The target is a bacterial DUF1330 domain-containing protein: MSYATKPVIMCSNEPPLETTNGDIRMNDVKTPAYFVVQLEIKNQDEYIQRYGMPVLAMFESIGAEVLALSPAPKVLEGEWGGNWTVVIRFPSKNVAEEWYNSTEYQPLKALRMNELTEGGSVVLVEGFDPAALGI

The starting binder is a nanobody, numbered sequentially along its chain: QVQLVESGGGLVQPGGSLRLSCAASGFTLGRKIMTWVRQAPGKGPEWIAVITRSGVVLRTDSTKGRFTISRDNAKNTLYLQMTSLKPEDTALYYCAKFSGDPSALDYRGPGTQVTVSS

Modelled complex:
Amino acid sequence: MSYATKPVIMCSNEPPLETTNGDIRMNDVKTPAYFVVQLEIKNQDEYIQRYGMPVLAMFESIGAEVLALSPAPKVLEGEWGGNWTVVIRFPSKNVAEEWYNSTEYQPLKALRMNELTEGGSVVLVEGFDPAALGI
Amino acid sequence: QVQLVESGGGLVQPGGSLRLSCAASGFTLGRKIMTWVRQAPGKGPEWIAVITRSGVVLRTDSTKGRFTISRDNAKNTLYLQMTSLKPEDTALYYCAKFSGDPSALDYRGPGTQVTVSS
Repeated sequence: MSYATKPVIMCSNEPPLETTNGDIRMNDVKTPAYFVVQLEIKNQDEYIQRYGMPVLAMFESIGAEVLALSPAPKVLEGEWGGNWTVVIRFPSKNVAEEWYNSTEYQPLKALRMNELTEGGSVVLVEGFDPAALGI
Repeated sequence: QVQLVESGGGLVQPGGSLRLSCAASGFTLGRKIMTWVRQAPGKGPEWIAVITRSGVVLRTDSTKGRFTISRDNAKNTLYLQMTSLKPEDTALYYCAKFSGDPSALDYRGPGTQVTVSS
């Protein structure tokens, strides 16, 4: 039974969503999470060939998606450094963190940080969830 | 049956332009990450551009500004617009479903030859 028994006025009763095991499939739609990436890459061809393409292949397998990529984002106010900005969507925060910490990614991470870039930032941002704000 | 067929190659003079096409069948091209790869005589394969499912493009500096990957999802076709062609662009060009390693592509077409020569 839905707990929201407030008369959802014309509410048809959901079929009994079994609590048993049954709502393991509660259709929990996980909130996406995002990487916002700002890097200073040394050589674009080398970065793309040795890092970008392998990482893109990993994204295909975990459901991550590059949403935006720019060597020269337009700065509307404040400061934004580097020469490579990327926005990546992950299915969830857990997927993003598991990938970032995965054994398979660590050699690519080391290559990016130690050899292909002069610096930068990678931040994880969760998708907005109004319930988390008490609204 | 999955199939990719490239066309539009040929002989062109330096400074010329070509538009390559890659017709896909047996799958929806816009639901995959797609790439153009070239292989010059005596060299290993080199990817030149990738287009993601969301339409984000990655391309190499060596073709920067000269080659543009695009797709038409309604026609299930991938394109490579090439301009300001140079002799070093001479290669077999083929499209593929992206796999991260241009020498180990899971699925690709037979390719179309581009020859840039006076």

All structures are computed models, and all binding outcomes are predictions rather than measurements.

Consider V56Y+L58Q. Relative to the starting binder, predicted affinity falls sharply. In CDR2, binder V56 originally rests against target V66, L67 and L69, and binder L58 against target I48 and L69. The candidate cannot be placed reliably. A bulkier or more polar side chain may suit this hydrophobic patch poorly, but the two effects cannot be separated.

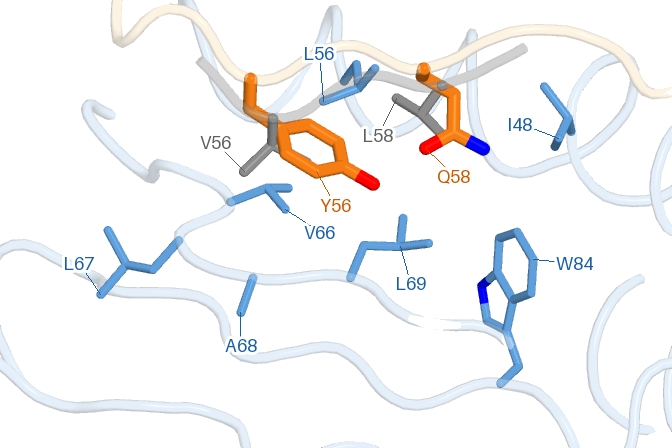
V56Y+L58Q near target I48, V66, L67 and L69, with old side chains gray, new ones orange and target residues blue. Each close-up shows one of several predicted models, with close polar atoms joined by dashes; only those that persist from model to model count as bonds in the text.

Following F98M, the complex shows essentially unchanged predicted binding. In CDR3, the phenylalanine contacts target M53, L56 and A57, and methionine keeps the first two. This helical surface appears not to require an aromatic ring. The mutation is not kept.

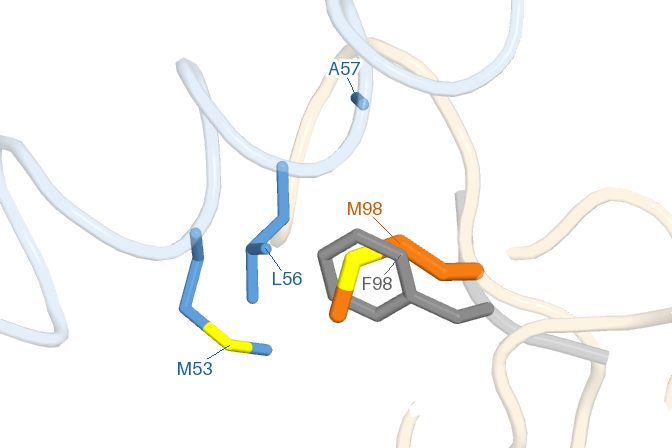
F98M beside target M53, L56 and A57.

S99L leaves the nanobody an equally good binder in the model. Serine and leucine both only graze target A57, so the added hydrophobic surface probably goes unused. The starting binder remains the current lead.

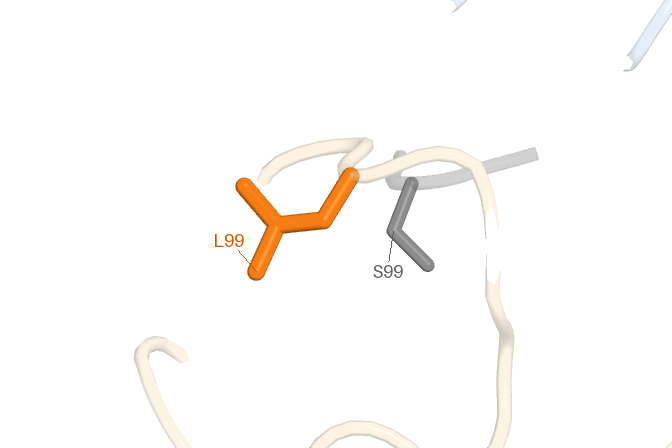
S99L, with no target residue close enough to draw.

Consider S54E+L58Y. Computed affinity is greatly lowered, and no dependable pose emerges. In the current lead, S54 hydrogen-bonds with target E65 and the backbone of target V66. Glutamate could be repelled by E65, and tyrosine could fit poorly against target I48 and L69, but neither cause is isolated.

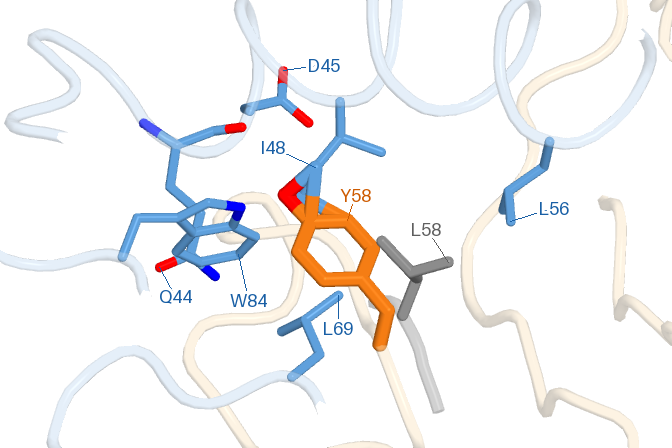
L58Y among target D45, I48, L69 and W84.

Following S54M+G100E, modelled binding is about the same, and neither mutation is retained. Binder M54 trades the serine's hydrogen bonds for packing against target E65 and L67, while binder E100 reaches target A57. Binder R53 also gains a salt bridge to target E65. These gains may simply offset the losses.

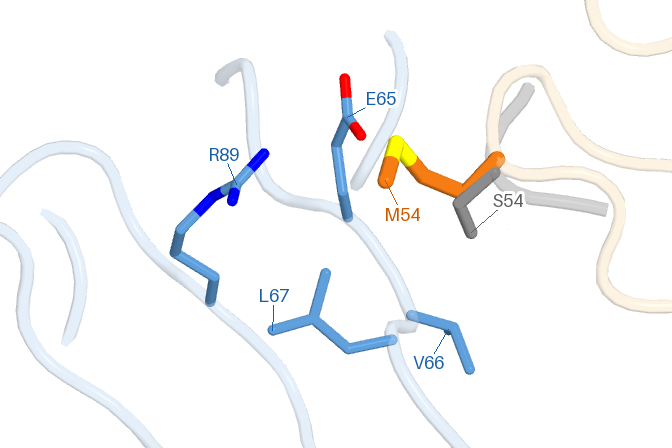
S54M beside target E65, V66, L67 and R89.

G100F leaves the nanobody a weaker predicted binder. The glycine only brushes target A57, and with phenylalanine the binding pose becomes uncertain. A rigid ring may be hard to accommodate here, although the previous candidate tolerates a flexible glutamate.

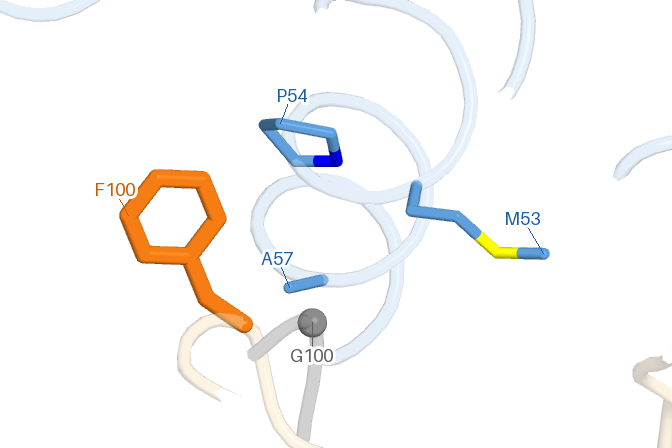
G100F near target M53, P54 and A57.

Consider I33V+R53T. Expected affinity drops far below that of the current lead. Binder I33, in CDR1, lies against target L56 and E60, while binder R53 makes only glancing contact with target E60 and E65. Shortening either side chain could loosen the fit, but the candidate has no reliable pose to confirm this.

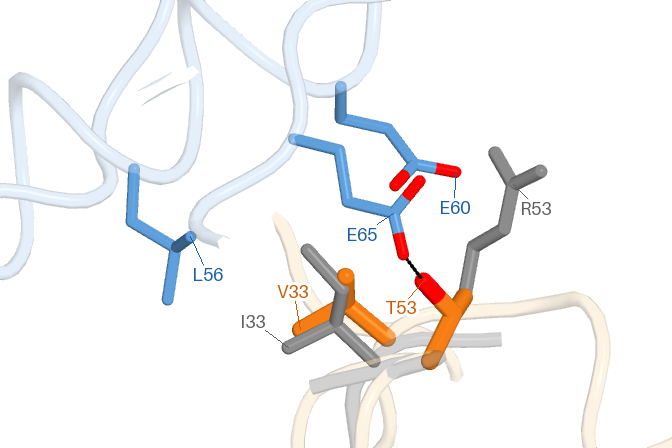
I33V+R53T with target L56, E60 and E65.

Following S54L+F98I, the complex shows improved predicted binding. Binder L54 gives up the serine's hydrogen bonds but still leans on target E65. Binder I98 keeps target M53, L56 and A57 and adds E60. Nearby, binder I33 gains a backbone hydrogen bond to target E60, and binder R53 a salt bridge to target E65, although binder V56 loses target L67 and L69. The aliphatic pair may seat the loops better against the two glutamates. Both mutations are carried forward, with neither credited alone.

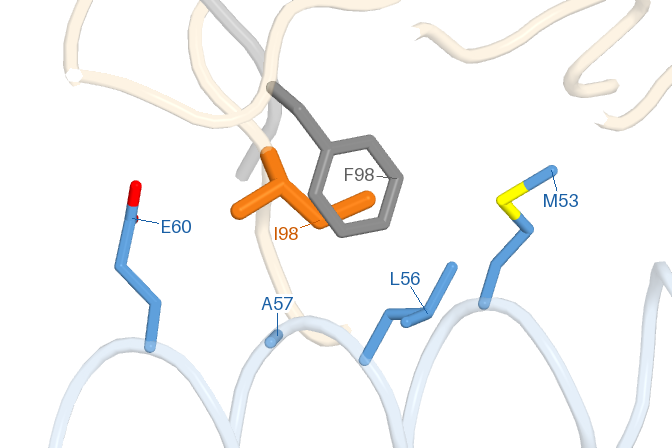
F98I against target M53, L56, A57 and E60.

R53Q+L58W leaves predicted binding about level with the current lead, and is not adopted. Glutamine loses the salt bridge to target E65, while tryptophan keeps target I48 and exchanges L69 and W84 for M53. The larger ring, or a new salt bridge between binder K97 and target E60, may compensate for the lost charge pair.

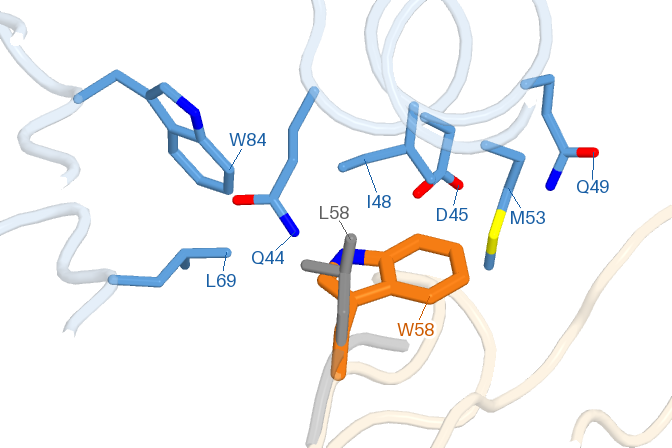
L58W among target I48, M53, L69 and W84.

Consider R59T. Predicted affinity is raised, and this candidate becomes the current lead. Arginine and threonine alike only skim target Q44 and I48, so direct contacts do not explain the gain. The neighboring binder T60 now settles against target D45, which suggests a local adjustment of the chain.

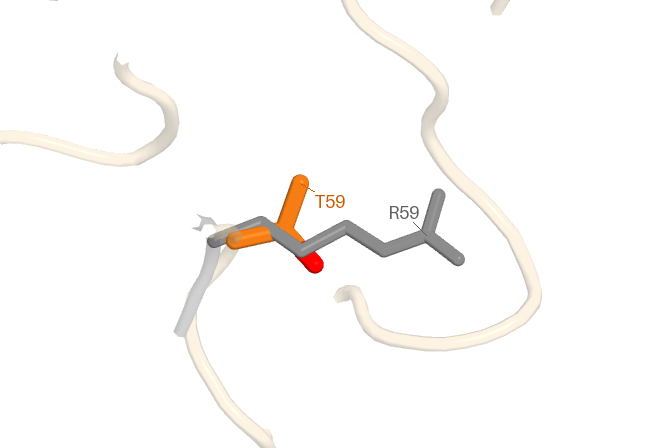
R59T, with no target residue near enough to show.

Following I33L+R53D, computed binding is severely impaired, and the model finds no trustworthy pose. In the current lead, R53 pairs with target E65, despite lying near the positive target R89. Aspartate would put a negative charge opposite that glutamate. Leucine's different branching may also disturb the fit of binder position 33 against target L56 and E60.

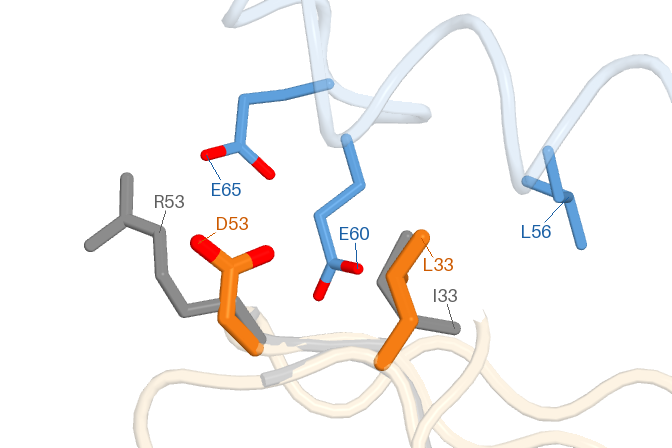
I33L+R53D laid onto the current lead's pose, near target L56, E60 and E65.

K97R leaves the nanobody a weaker binder in the model. The lysine forms a salt bridge with target E60, whereas arginine makes no lasting target contact. Target E60 also loses its backbone hydrogen bond with binder I33 and its packing with binder I98. Positive charge alone seems insufficient, with side-chain shape mattering too.

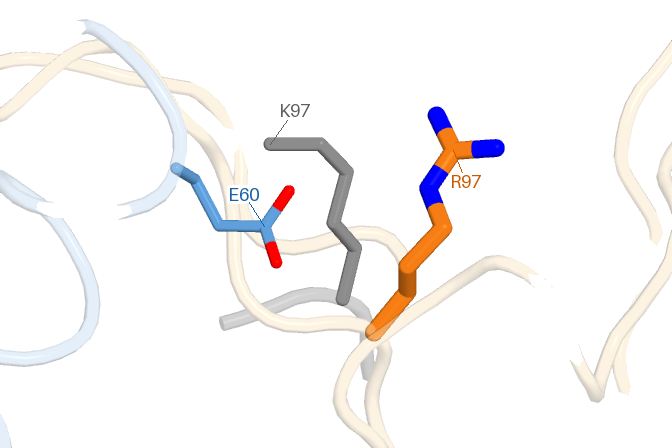
K97R beside target E60.

Consider V50L+R53P. Modelled affinity is much lower. Binder V50 sits against target M53 and L56, yet the larger leucine hardly engages them. Proline removes the salt bridge to target E65 and may constrain the CDR2 backbone. Binder W47, S62 and I98 each lose a contact as well, suggesting a wider shift.

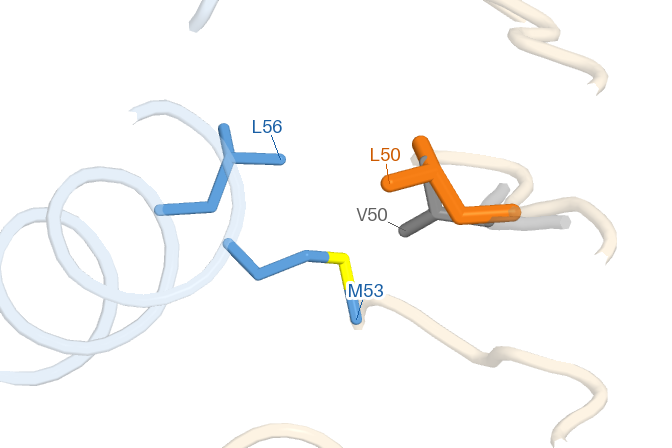
V50L near target M53 and L56.

Following I33M+R53Q, predicted binding is greatly weakened. Methionine preserves the isoleucine's contacts with target L56 and E60, but glutamine loses the salt bridge to target E65, and binder W47, V50 and I98 each lose some packing. Because R53Q is tolerated alongside L58W in an earlier lead, the missing bridge may not be the whole explanation.

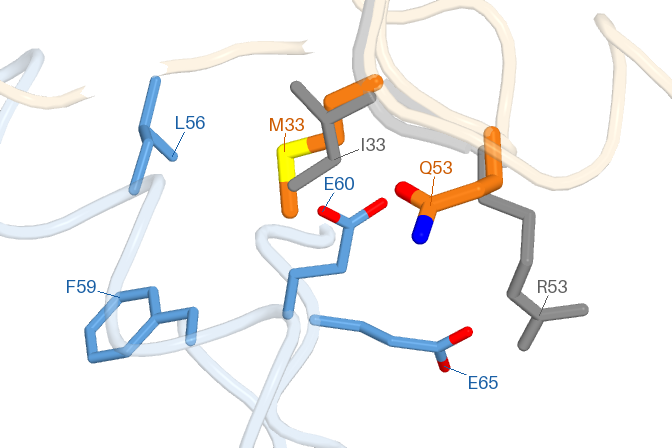
I33M+R53Q with target L56, F59, E60 and E65.

R53H leaves the nanobody with weaker expected binding. Histidine still touches target E65 and hydrogen-bonds to it, but the salt bridge is gone. With no other contact changing, this suggests that a short, mostly neutral side chain cannot fully replace arginine's charge and reach.

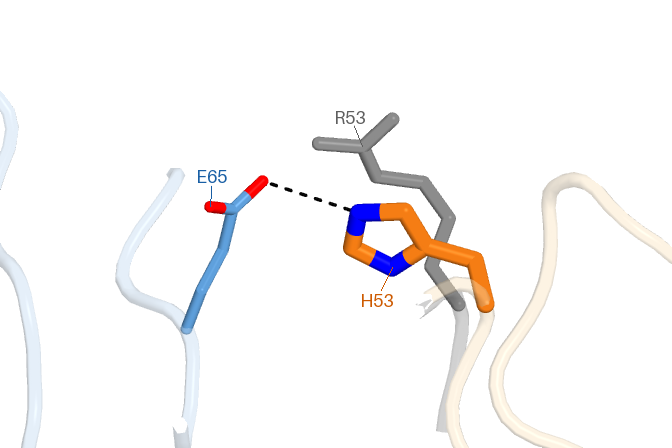
R53H beside target E65.

Consider I33R. Computed affinity falls steeply, and the pose is unresolved. Although arginine might in principle pair with target E60, the isoleucine it replaces also covers the hydrophobic target L56. A long, charged side chain probably fits that site badly.

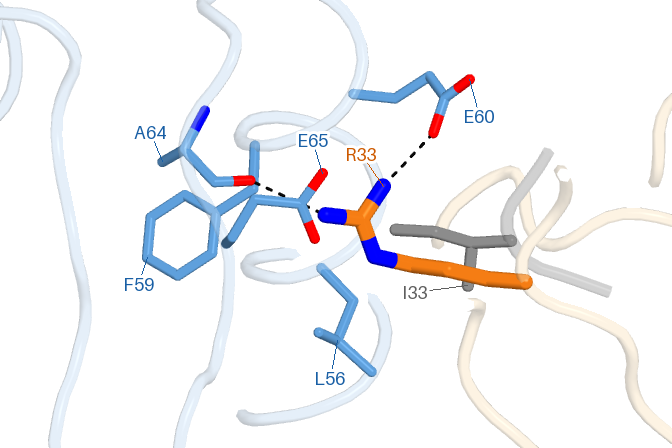
I33R near target L56, F59, E60 and E65.

Following R53G+L54E, the complex shows far poorer predicted binding. Glycine abandons the salt bridge to target E65. Binder E54 contacts target L67 and pairs with target R89, but also brings a negative charge close to E65. Binder I33, W47 and L58 each lose a packing contact. The new salt bridge apparently cannot make up for these changes.

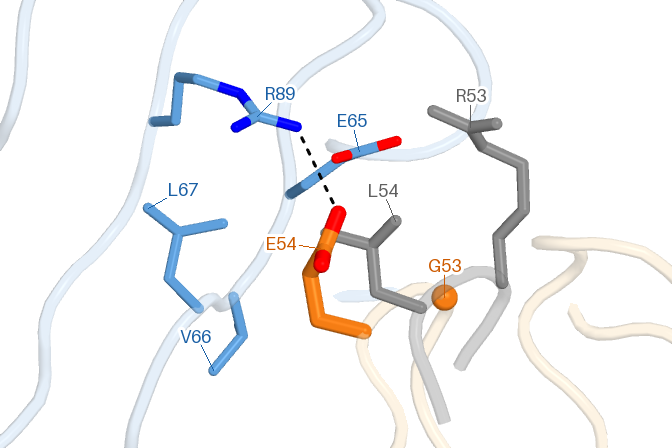
R53G+L54E near target E65, V66, L67 and R89.

The best design overall carries S54L+R59T+F98I. It is predicted to bind far better than the starting nanobody, with moderate confidence in its modelled interface. Its sequence is: QVQLVESGGGLVQPGGSLRLSCAASGFTLGRKIMTWVRQAPGKGPEWIAVITRLGVVLTTDSTKGRFTISRDNAKNTLYLQMTSLKPEDTALYYCAKISGDPSALDYRGPGTQVTVSS

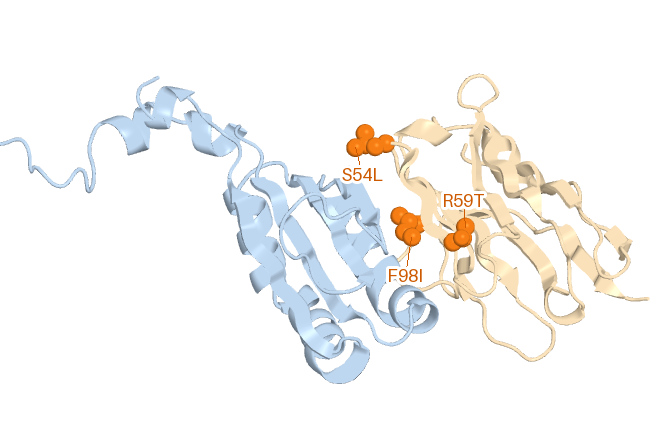
The final complex, with the target pale blue, the binder pale orange and the side chains of S54L+R59T+F98I as orange spheres.

The predictions favor a binder that covers this target's hydrophobic surface and pairs positive charges with its glutamates. Binder I33, W47, V50 and I98 cover the helix around target M53 and L56, while binder V56 meets target V66 and binder L58 meets target I48, L69 and W84. These positions suit hydrophobic side chains. Position 98 accepts several, whereas every candidate that replaces I33 fares much worse, though only I33R is tested alone.

The favored charges are binder R53 opposite target E65 and binder K97 opposite target E60. Binder T60, D61 and S62 add contacts around target Q44 and D45. Leucine at binder position 54 is favored together with I98, and threonine is preferred to arginine at 59. The predictions argue against acidic residues at binder positions 53 and 54, each tried only in combination, and against arginine at 33, phenylalanine at 100, and even conservative replacements of the two salt-bridging residues.